The target is ribosome-binding factor A from Candidatus Colwellbacteria.

Target sequence: MNHRELRMESLITEELGQLLVRDLDLEVGVLATISYVDVSSDLSRAEVGISVIPSDRSDEIMKVLVKEQGEFQHKLNRKLNIKPMPRIEFKYDSGLEHAANIERLLK

Starting binder sequence: QFEEIIKEVLEHYRRQVRQIREKFKKLLEKADEDDREELKEEYIERLKNQGKMYFLQFKKLLKEEKEAQ

The two are predicted to dock like this:
């Protein structure tokens, strides 16, 4: 893992996280948070894992995020003003798959 | 309902901190000495960013609860 990937992941987590809280219009009691950002080694792509609370609203919220992905990309590009900027892709993160994988490794 | 939402948000936060910790544990195991300090700085920065995001979510929830009353 090179340090440029890690720094880019931190920048995206910080700025995109603020944009989601501010600009993603969700019903009262529904939250969407960034659980991880994974930047490709060539810095061209950024996978953004999204956790949804409550979890049974995940399909609905992910459709909204995917629909608005281009607008969030545009806002992110303007805030960071870094060339080249990774292209973001939202992915659902249930958390349960991650926990199960960790428990398997610990056996 | 508000208390249940808060509990769920806290559990998500704890899970994400654990995942960040595990990721950086593996990175530090592979790192040579020159890279270790930078990795520790990135770890701290990642934890700060995650905490800031959840703090903003908590502020939003509290504001929504006050307005509902």
């Amino acid at each position: 893992m090179n340090h440029r990937e890690l720094r880019m992941e931190s920048l995206i987590t910080e700025e995109l996280g603020q944009l989601l809280v501010r600009d993603l219009d969700l019903e009262v009691g529904v939250l969407a948070t960034i659980s991880y950002v994974d930047v490709s080694s060539d810095l061209s792509r950024a996978e953004v894992g999204i956790s949804v609370i409550p979890s049974d609203r995940s399909d609905e919220i992910m459709k909204v995020l995917v629909k608005e992905q281009g607008e969030f990309q545009h806002k992110l590009n303007r805030k960071l003003n870094i060339k080249p900027m990774p292209r973001i892709e939202f992915k659902y993160d249930s958390g349960l798959e991650h926990a199960a994988n960790i428990e398997r490794l610990l056996k | 309902q508000f208390e249940e939402i808060i509990k769920e948000v806290l559990e998500h936060y704890r899970r994400q901190v654990r995942q960040i910790r595990e990721k950086f544990k593996k990175l530090l195991e592979k790192a040579d000495e020159d890279d270790r300090e930078e990795l520790k700085e990135e770890y701290i920065e990642r934890l700060k960013n995650q905490g800031k995001m959840y703090f903003l979510q908590f502020k939003k929830l509290l504001k929504e609860e006050k307005e509902a009353q």

All structures here are computed, so every effect on binding is a prediction rather than a measurement.

## Mutant 1: F24→M + M53→T + L56→F

Together, these swaps are predicted to diminish binding sharply. In the starting design, F24 on the binder's first helix rests against target L6, while M53 and L56 on its second helix cover target G17, I34 and V21. The mutant cannot be placed reliably on the target, so no new contacts can be read and no single swap blamed. The starting sequence remains the working design.

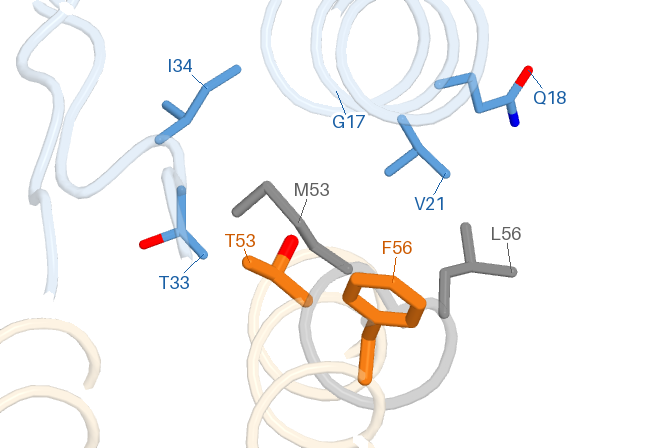
M53→T and L56→F near target G17, V21 and I34, with old side chains gray, new ones orange and target residues blue. Dashes in these pictures mark polar contacts in a single prediction; only those that persist from model to model count as bonds in the text.

## Mutant 2: I5→L

This first-helix swap leaves predicted binding about the same. Isoleucine only grazes target G29, whereas leucine packs against it. Binder V9 also picks up target L31, while binder R46 loses its packing on target E9. Exchanging similar hydrophobic side chains brings no net benefit, and I5 stays.

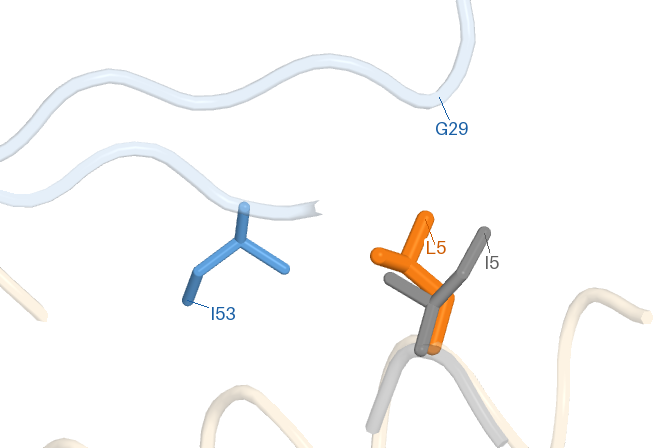
I5→L beside target G29 and I53.

## Mutant 3: H12→F + R46→N + Y54→E

The modelled interaction gets much weaker with this trio. Originally, first-helix H12 lies against target I53. On the second helix, R46 forms a salt bridge with target E9, and Y54 both packs against and hydrogen-bonds to target T33. The mutant has no dependable bound arrangement, leaving the individual effects unresolved. None of the swaps is kept.

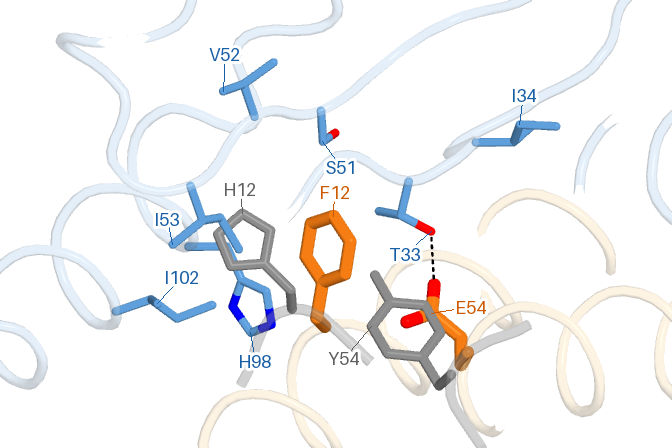
H12→F and Y54→E with target T33, I34, S51 and I53.

## Mutant 4: N49→A

Alanine at this second-helix position is predicted to boost binding greatly. Asparagine hydrogen-bonds to the backbone of target S10 and touches E14; alanine gives up that bond and sits against target T13 and E14. Binder R46 trades its salt bridge with target E9 for packing on T13, and binder V9 and L56 gain target L31 and Q18, respectively.

A plausible explanation is that the small methyl group lets the binder and target helices nest more closely, with less polar surface to strip of water. A hydrogen bond can be worth less than a good fit. This mutant becomes the working design.

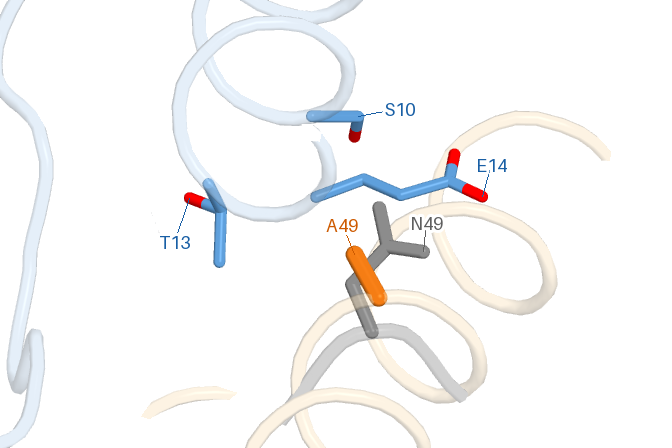
N49→A facing target S10, T13 and E14.

## Mutant 5: K26→Y

Predicted binding hardly moves with this swap. Neither lysine nor tyrosine at this first-helix position makes lasting contact with the target, so the ring adds no packing. Elsewhere, binder R46 shifts from target T13 toward L6 and E9, and binder E42 gains a hydrogen bond to target S10, without net benefit. K26 is retained.

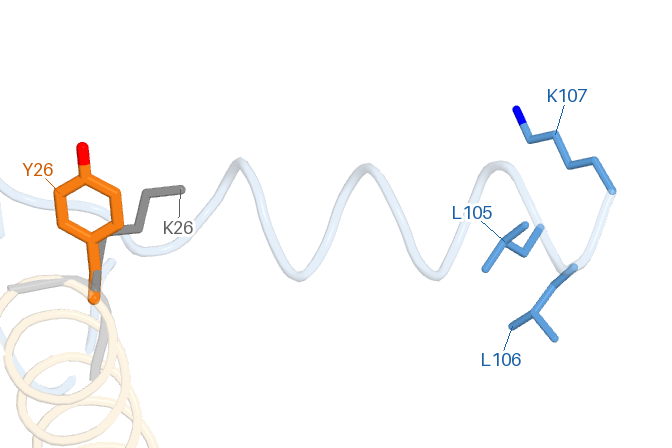
K26→Y with target L105, L106 and K107.

## Mutant 6: Q50→M

The modelled interaction is about as strong with methionine as with glutamine. From the second helix, Q50 hydrogen-bonds to the backbone of target I34, while methionine merely brushes T13, I34 and S35. Binder E42 also exchanges a salt bridge with target R7 for a hydrogen bond to S10. The glutamine's bond appears dispensable, but removing it gains nothing, so Q50 stays.

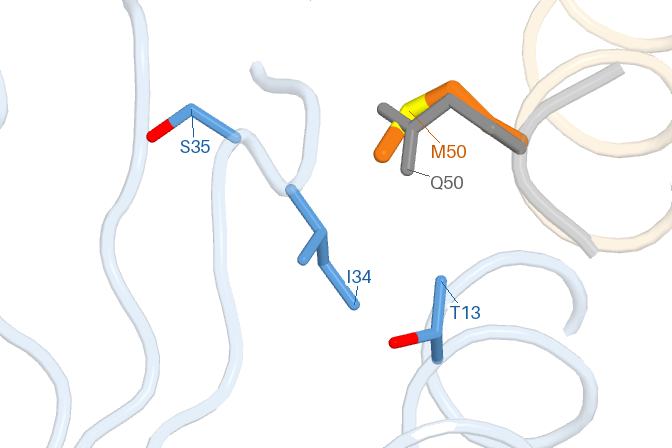
Q50→M near target T13, I34 and S35.

## Mutant 7: V9→W

Tryptophan here is predicted to diminish binding severely. On the first helix, valine touches both L31 and I53 in the target's strands. Tryptophan keeps only L31, and binder Q57 loses its own contact with that residue. The large ring probably cannot fit where the compact valine does and disturbs the surrounding packing. The working design keeps V9.

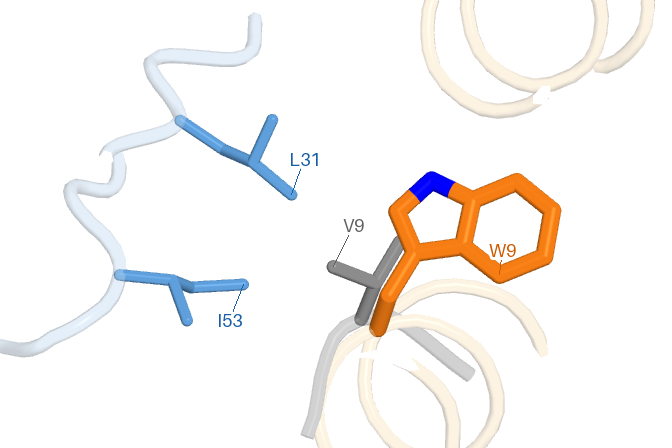
V9→W beside target L31 and I53.

## Mutant 8: F24→R

With this swap, the modelled interaction gets far weaker. Phenylalanine on the first helix packs against target L6, but arginine finds no steady partner, and nearby binder L27 loses L6 as well. A flexible, charged side chain is a poor match for leucine, and its introduction seems to undo a small hydrophobic cluster. The swap is discarded.

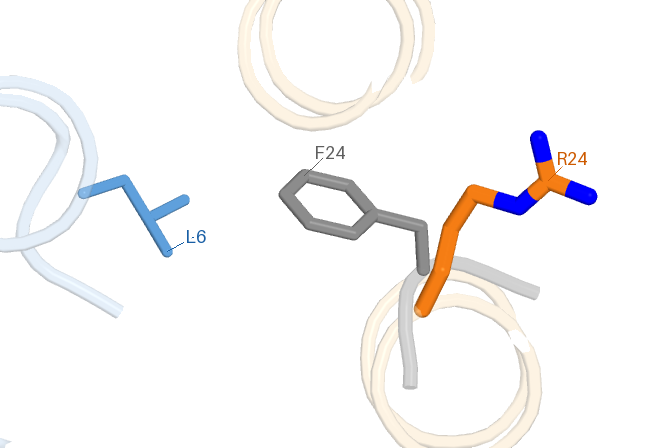
F24→R next to target L6.

## Mutant 9: E11→R

This charge reversal on the first helix is predicted to boost binding. Neither side chain has a steady contact with the target, and no contacts change elsewhere, so the contacts do not explain the gain. Longer-range electrostatics or an effect on the binder's own helix is possible, but neither is established. R11 joins A49 in the working design.

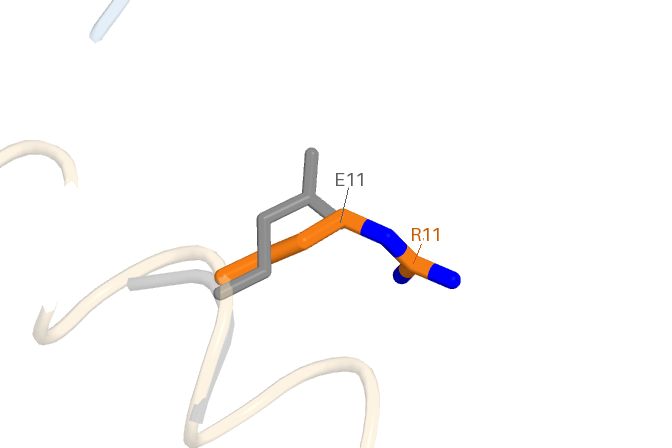
E11→R, with no target residue close enough to be drawn.

## Mutant 10: Q16→Y

A large loss of predicted binding follows this first-helix swap. Glutamine hydrogen-bonds to target T33 and S51 and lies against S35; tyrosine keeps only the S35 packing. Binder Q19 also loses target H98, and binder R46 loses S10 and T13, although a few contacts form elsewhere. The small hydroxyl-bearing residues on these target strands likely suit a slender amide better than a bulky, rigid ring. Q16 remains.

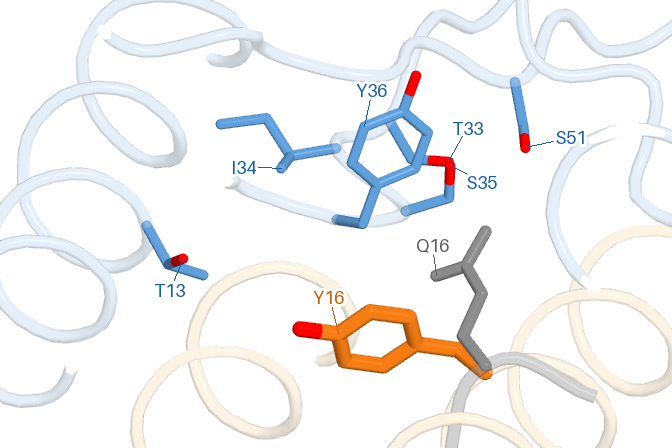
Q16→Y near target T33, S35 and S51.

## Mutant 11: K52→R + M53→H + Q57→V

The modelled interaction gets stronger with these second-helix swaps. R52 preserves the lysine's packing and salt bridge with target E14. H53 covers target G17, T33 and I34 as methionine does, and adds a hydrogen bond to the I34 backbone. V57 keeps the glutamine's packing on target L31 and T33, but gives up V21 and a hydrogen bond to the A32 backbone. Elsewhere, binder D35 gains a hydrogen bond to target H3, while binder V9, Q19 and A49 lose L31, H98 and E14, respectively.

Histidine may help by pairing with a strand's backbone without sacrificing packing, and valine may suit the hydrophobic L31. Because the swaps arrive together, none can take individual credit. All three enter the working design.

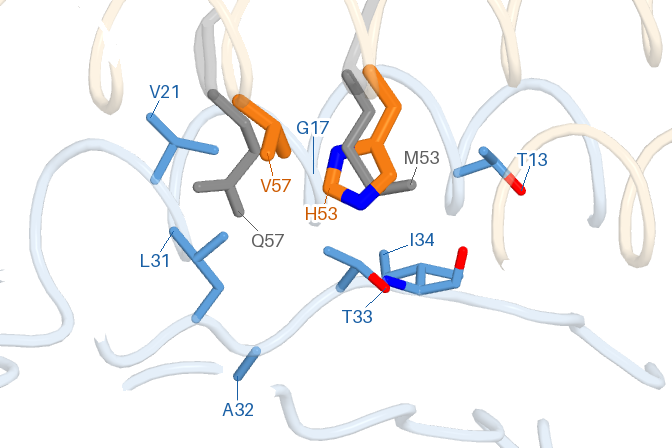
M53→H and Q57→V with target G17, V21, L31, T33 and I34.

## Mutant 12: I5→L

In the updated working design, this swap again makes no appreciable difference to predicted binding. Isoleucine skims target G29 and L31, and leucine adds only a glancing touch on I53. This first-helix position seems too peripheral for the difference in branching to matter. I5 is kept.

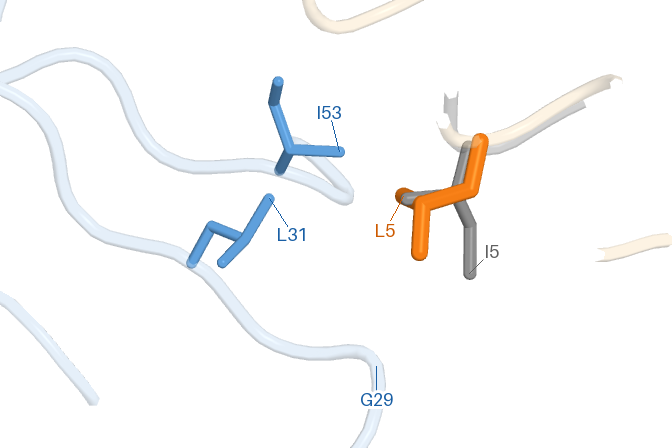
I5→L near target G29, L31 and I53.

## Mutant 13: R15→F

Predicted binding holds roughly level with phenylalanine at this first-helix position. Arginine hydrogen-bonds to target S51, forms a salt bridge with D93 and packs on G95. Phenylalanine drops the polar interactions and instead lies against G95, L96 and A99, while binder H12 also reaches L96. New hydrophobic packing may be compensating for the lost bonds, suggesting that this patch accepts either chemistry. The working design retains R15.

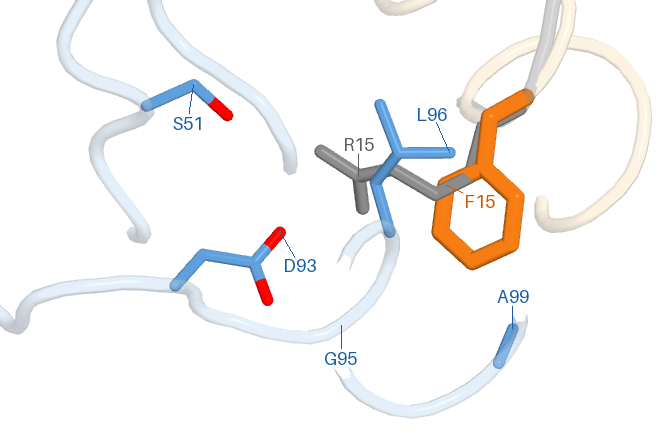
R15→F with target S51, D93, G95, L96 and A99.

## Mutant 14: Q19→R

The modelled interaction is essentially unchanged by this first-helix swap. Glutamine makes only slight contact with target D93 and H98, whereas arginine forms a salt bridge with D93 and both packs against and hydrogen-bonds to H98. However, binder R15 loses its own bridge to D93, and both R15 and binder Q16 lose their bonds to target S51. The arginines appear to compete for one partner, so the new bridge only replaces the old. Q19 stays.

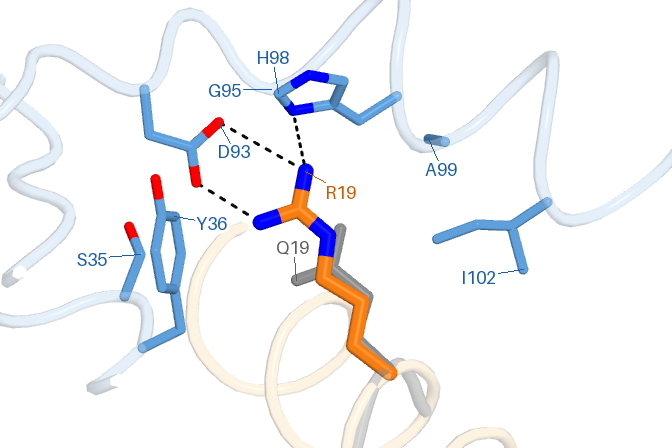
Q19→R near target D93 and H98.

## Mutant 15: R15→H + E45→D + R46→Q

This combination neither boosts nor diminishes predicted binding noticeably. On the first helix, H15 keeps target G95 but loses the arginine's bonds to S51 and D93. On the second, D45 barely reaches target S10, like the glutamate before it. Q46 preserves a backbone hydrogen bond to S10 and replaces packing on target T13 with hydrogen bonds to E9 and the L6 backbone. Neither arginine appears indispensable, although opposing effects could be cancelling. The swaps are not adopted.

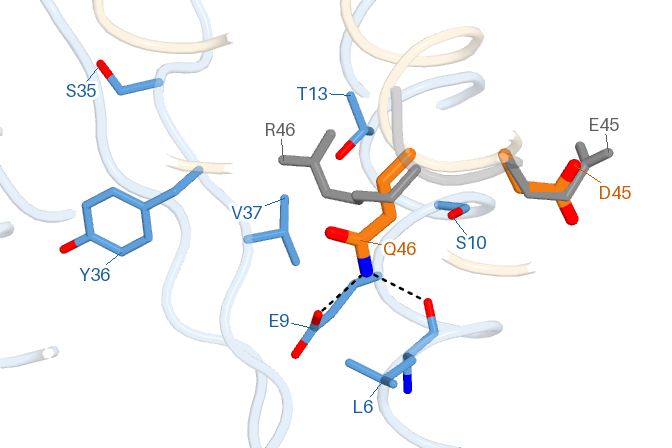
R46→Q and E45→D with target L6, E9, S10 and T13.

## Mutant 16: F24→V + E45→K + R46→L

These swaps are predicted to diminish binding substantially. First-helix V24 still touches target L6, but binder L27 slips from L6 to M1. On the second helix, K45 only grazes target S10, as glutamate does, and L46 leaves T13 to pack on L6, E9 and S10. Binder R15 and Q16 lose their hydrogen bonds to target S51, while binder H12 gains one.

Valine may be too small to sustain the cluster around L6, which also suffers with F24→R. The other swaps could contribute, however, including the positive lysine placed near target R7. The working design is unchanged.

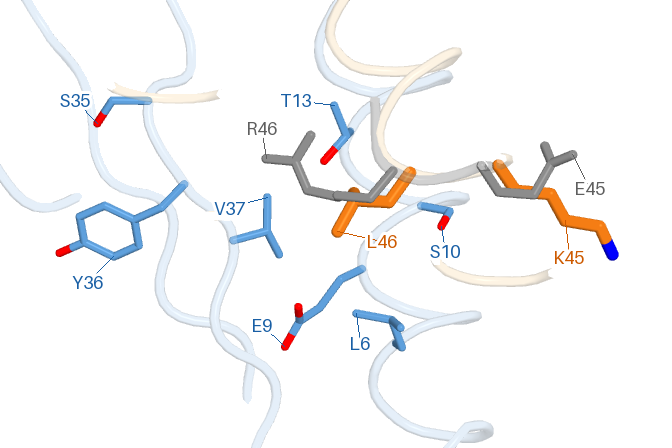
R46→L and E45→K with target L6, E9, S10 and T13.

## Mutant 17: E45→D

On its own, this second-helix swap leaves the modelled interaction at about the same strength. Glutamate has only a faint contact with target S10, while aspartate forms a salt bridge with R7. Binder R46 meanwhile loses target S10 and T13 and bonds to the L6 backbone. The rearrangement may offset the new bridge, which could also be worth little if exposed to water. E45 is retained.

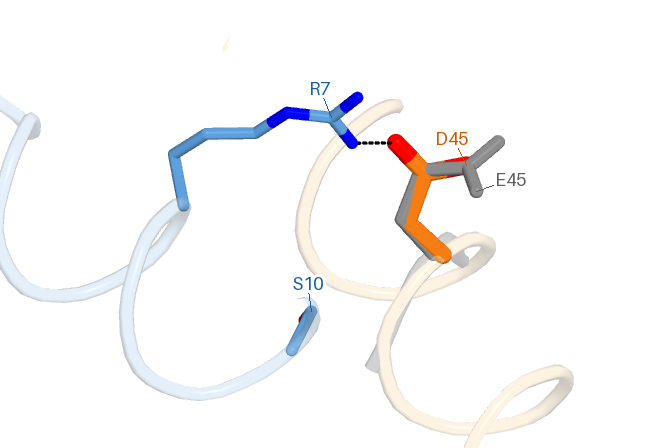
E45→D beside target R7 and S10.

## The resulting design

The best design is mutant 11, which carries E11→R + N49→A + K52→R + M53→H + Q57→V. Its interface is modelled with confidence, and it is predicted to bind far more strongly than the starting design.

Final binder sequence: QFEEIIKEVLRHYRRQVRQIREKFKKLLEKADEDDREELKEEYIERLKAQGRHYFLVFKKLLKEEKEAQ

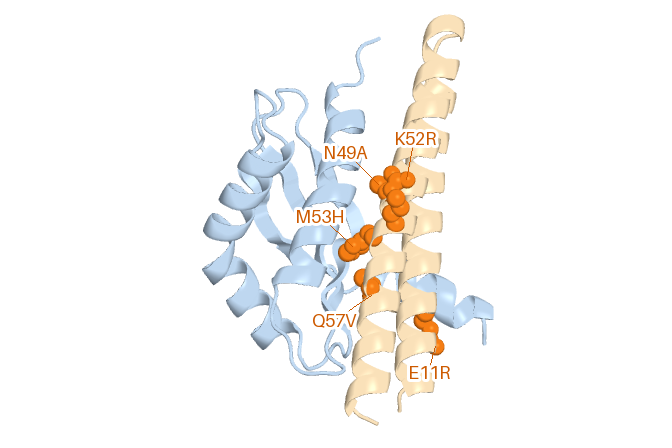
The whole final complex, with the target pale blue, the binder pale orange and side chains that differ from the start shown as orange spheres.

Against the target's helical face, the predictions favor a small side chain at binder position 49, where alanine fits against S10 and T13, and a large hydrophobic one at 24, where phenylalanine joins L27 on target L6. Every mutant that replaces F24 fares much worse, although only arginine is tested alone. Against the target's strands, they favor a compact hydrophobic residue at 9, beside I53, and a slender hydrogen-bonding residue at 16, beside S35 and S51.

Along the second helix, the predictions favor R52, H53 and V57 as a set, providing a positive charge for target E14, a ring that packs and bonds to the I34 backbone, and a small hydrophobic group for L31 and T33. Binder H12, Y54 and L56 also line the interface, but are changed only in combinations, so their individual requirements remain uncertain. Arginine is preferred to glutamate at 11, for reasons the contacts do not reveal.

Binder positions 5, 15, 19, 26 and 50 tolerate the alternatives tried, as does 45 with aspartate, and new salt bridges from 19 or 45 bring no predicted gain. The changes to avoid are bulky aromatic rings at 9 or 16 and a charged side chain in place of the phenylalanine facing target L6.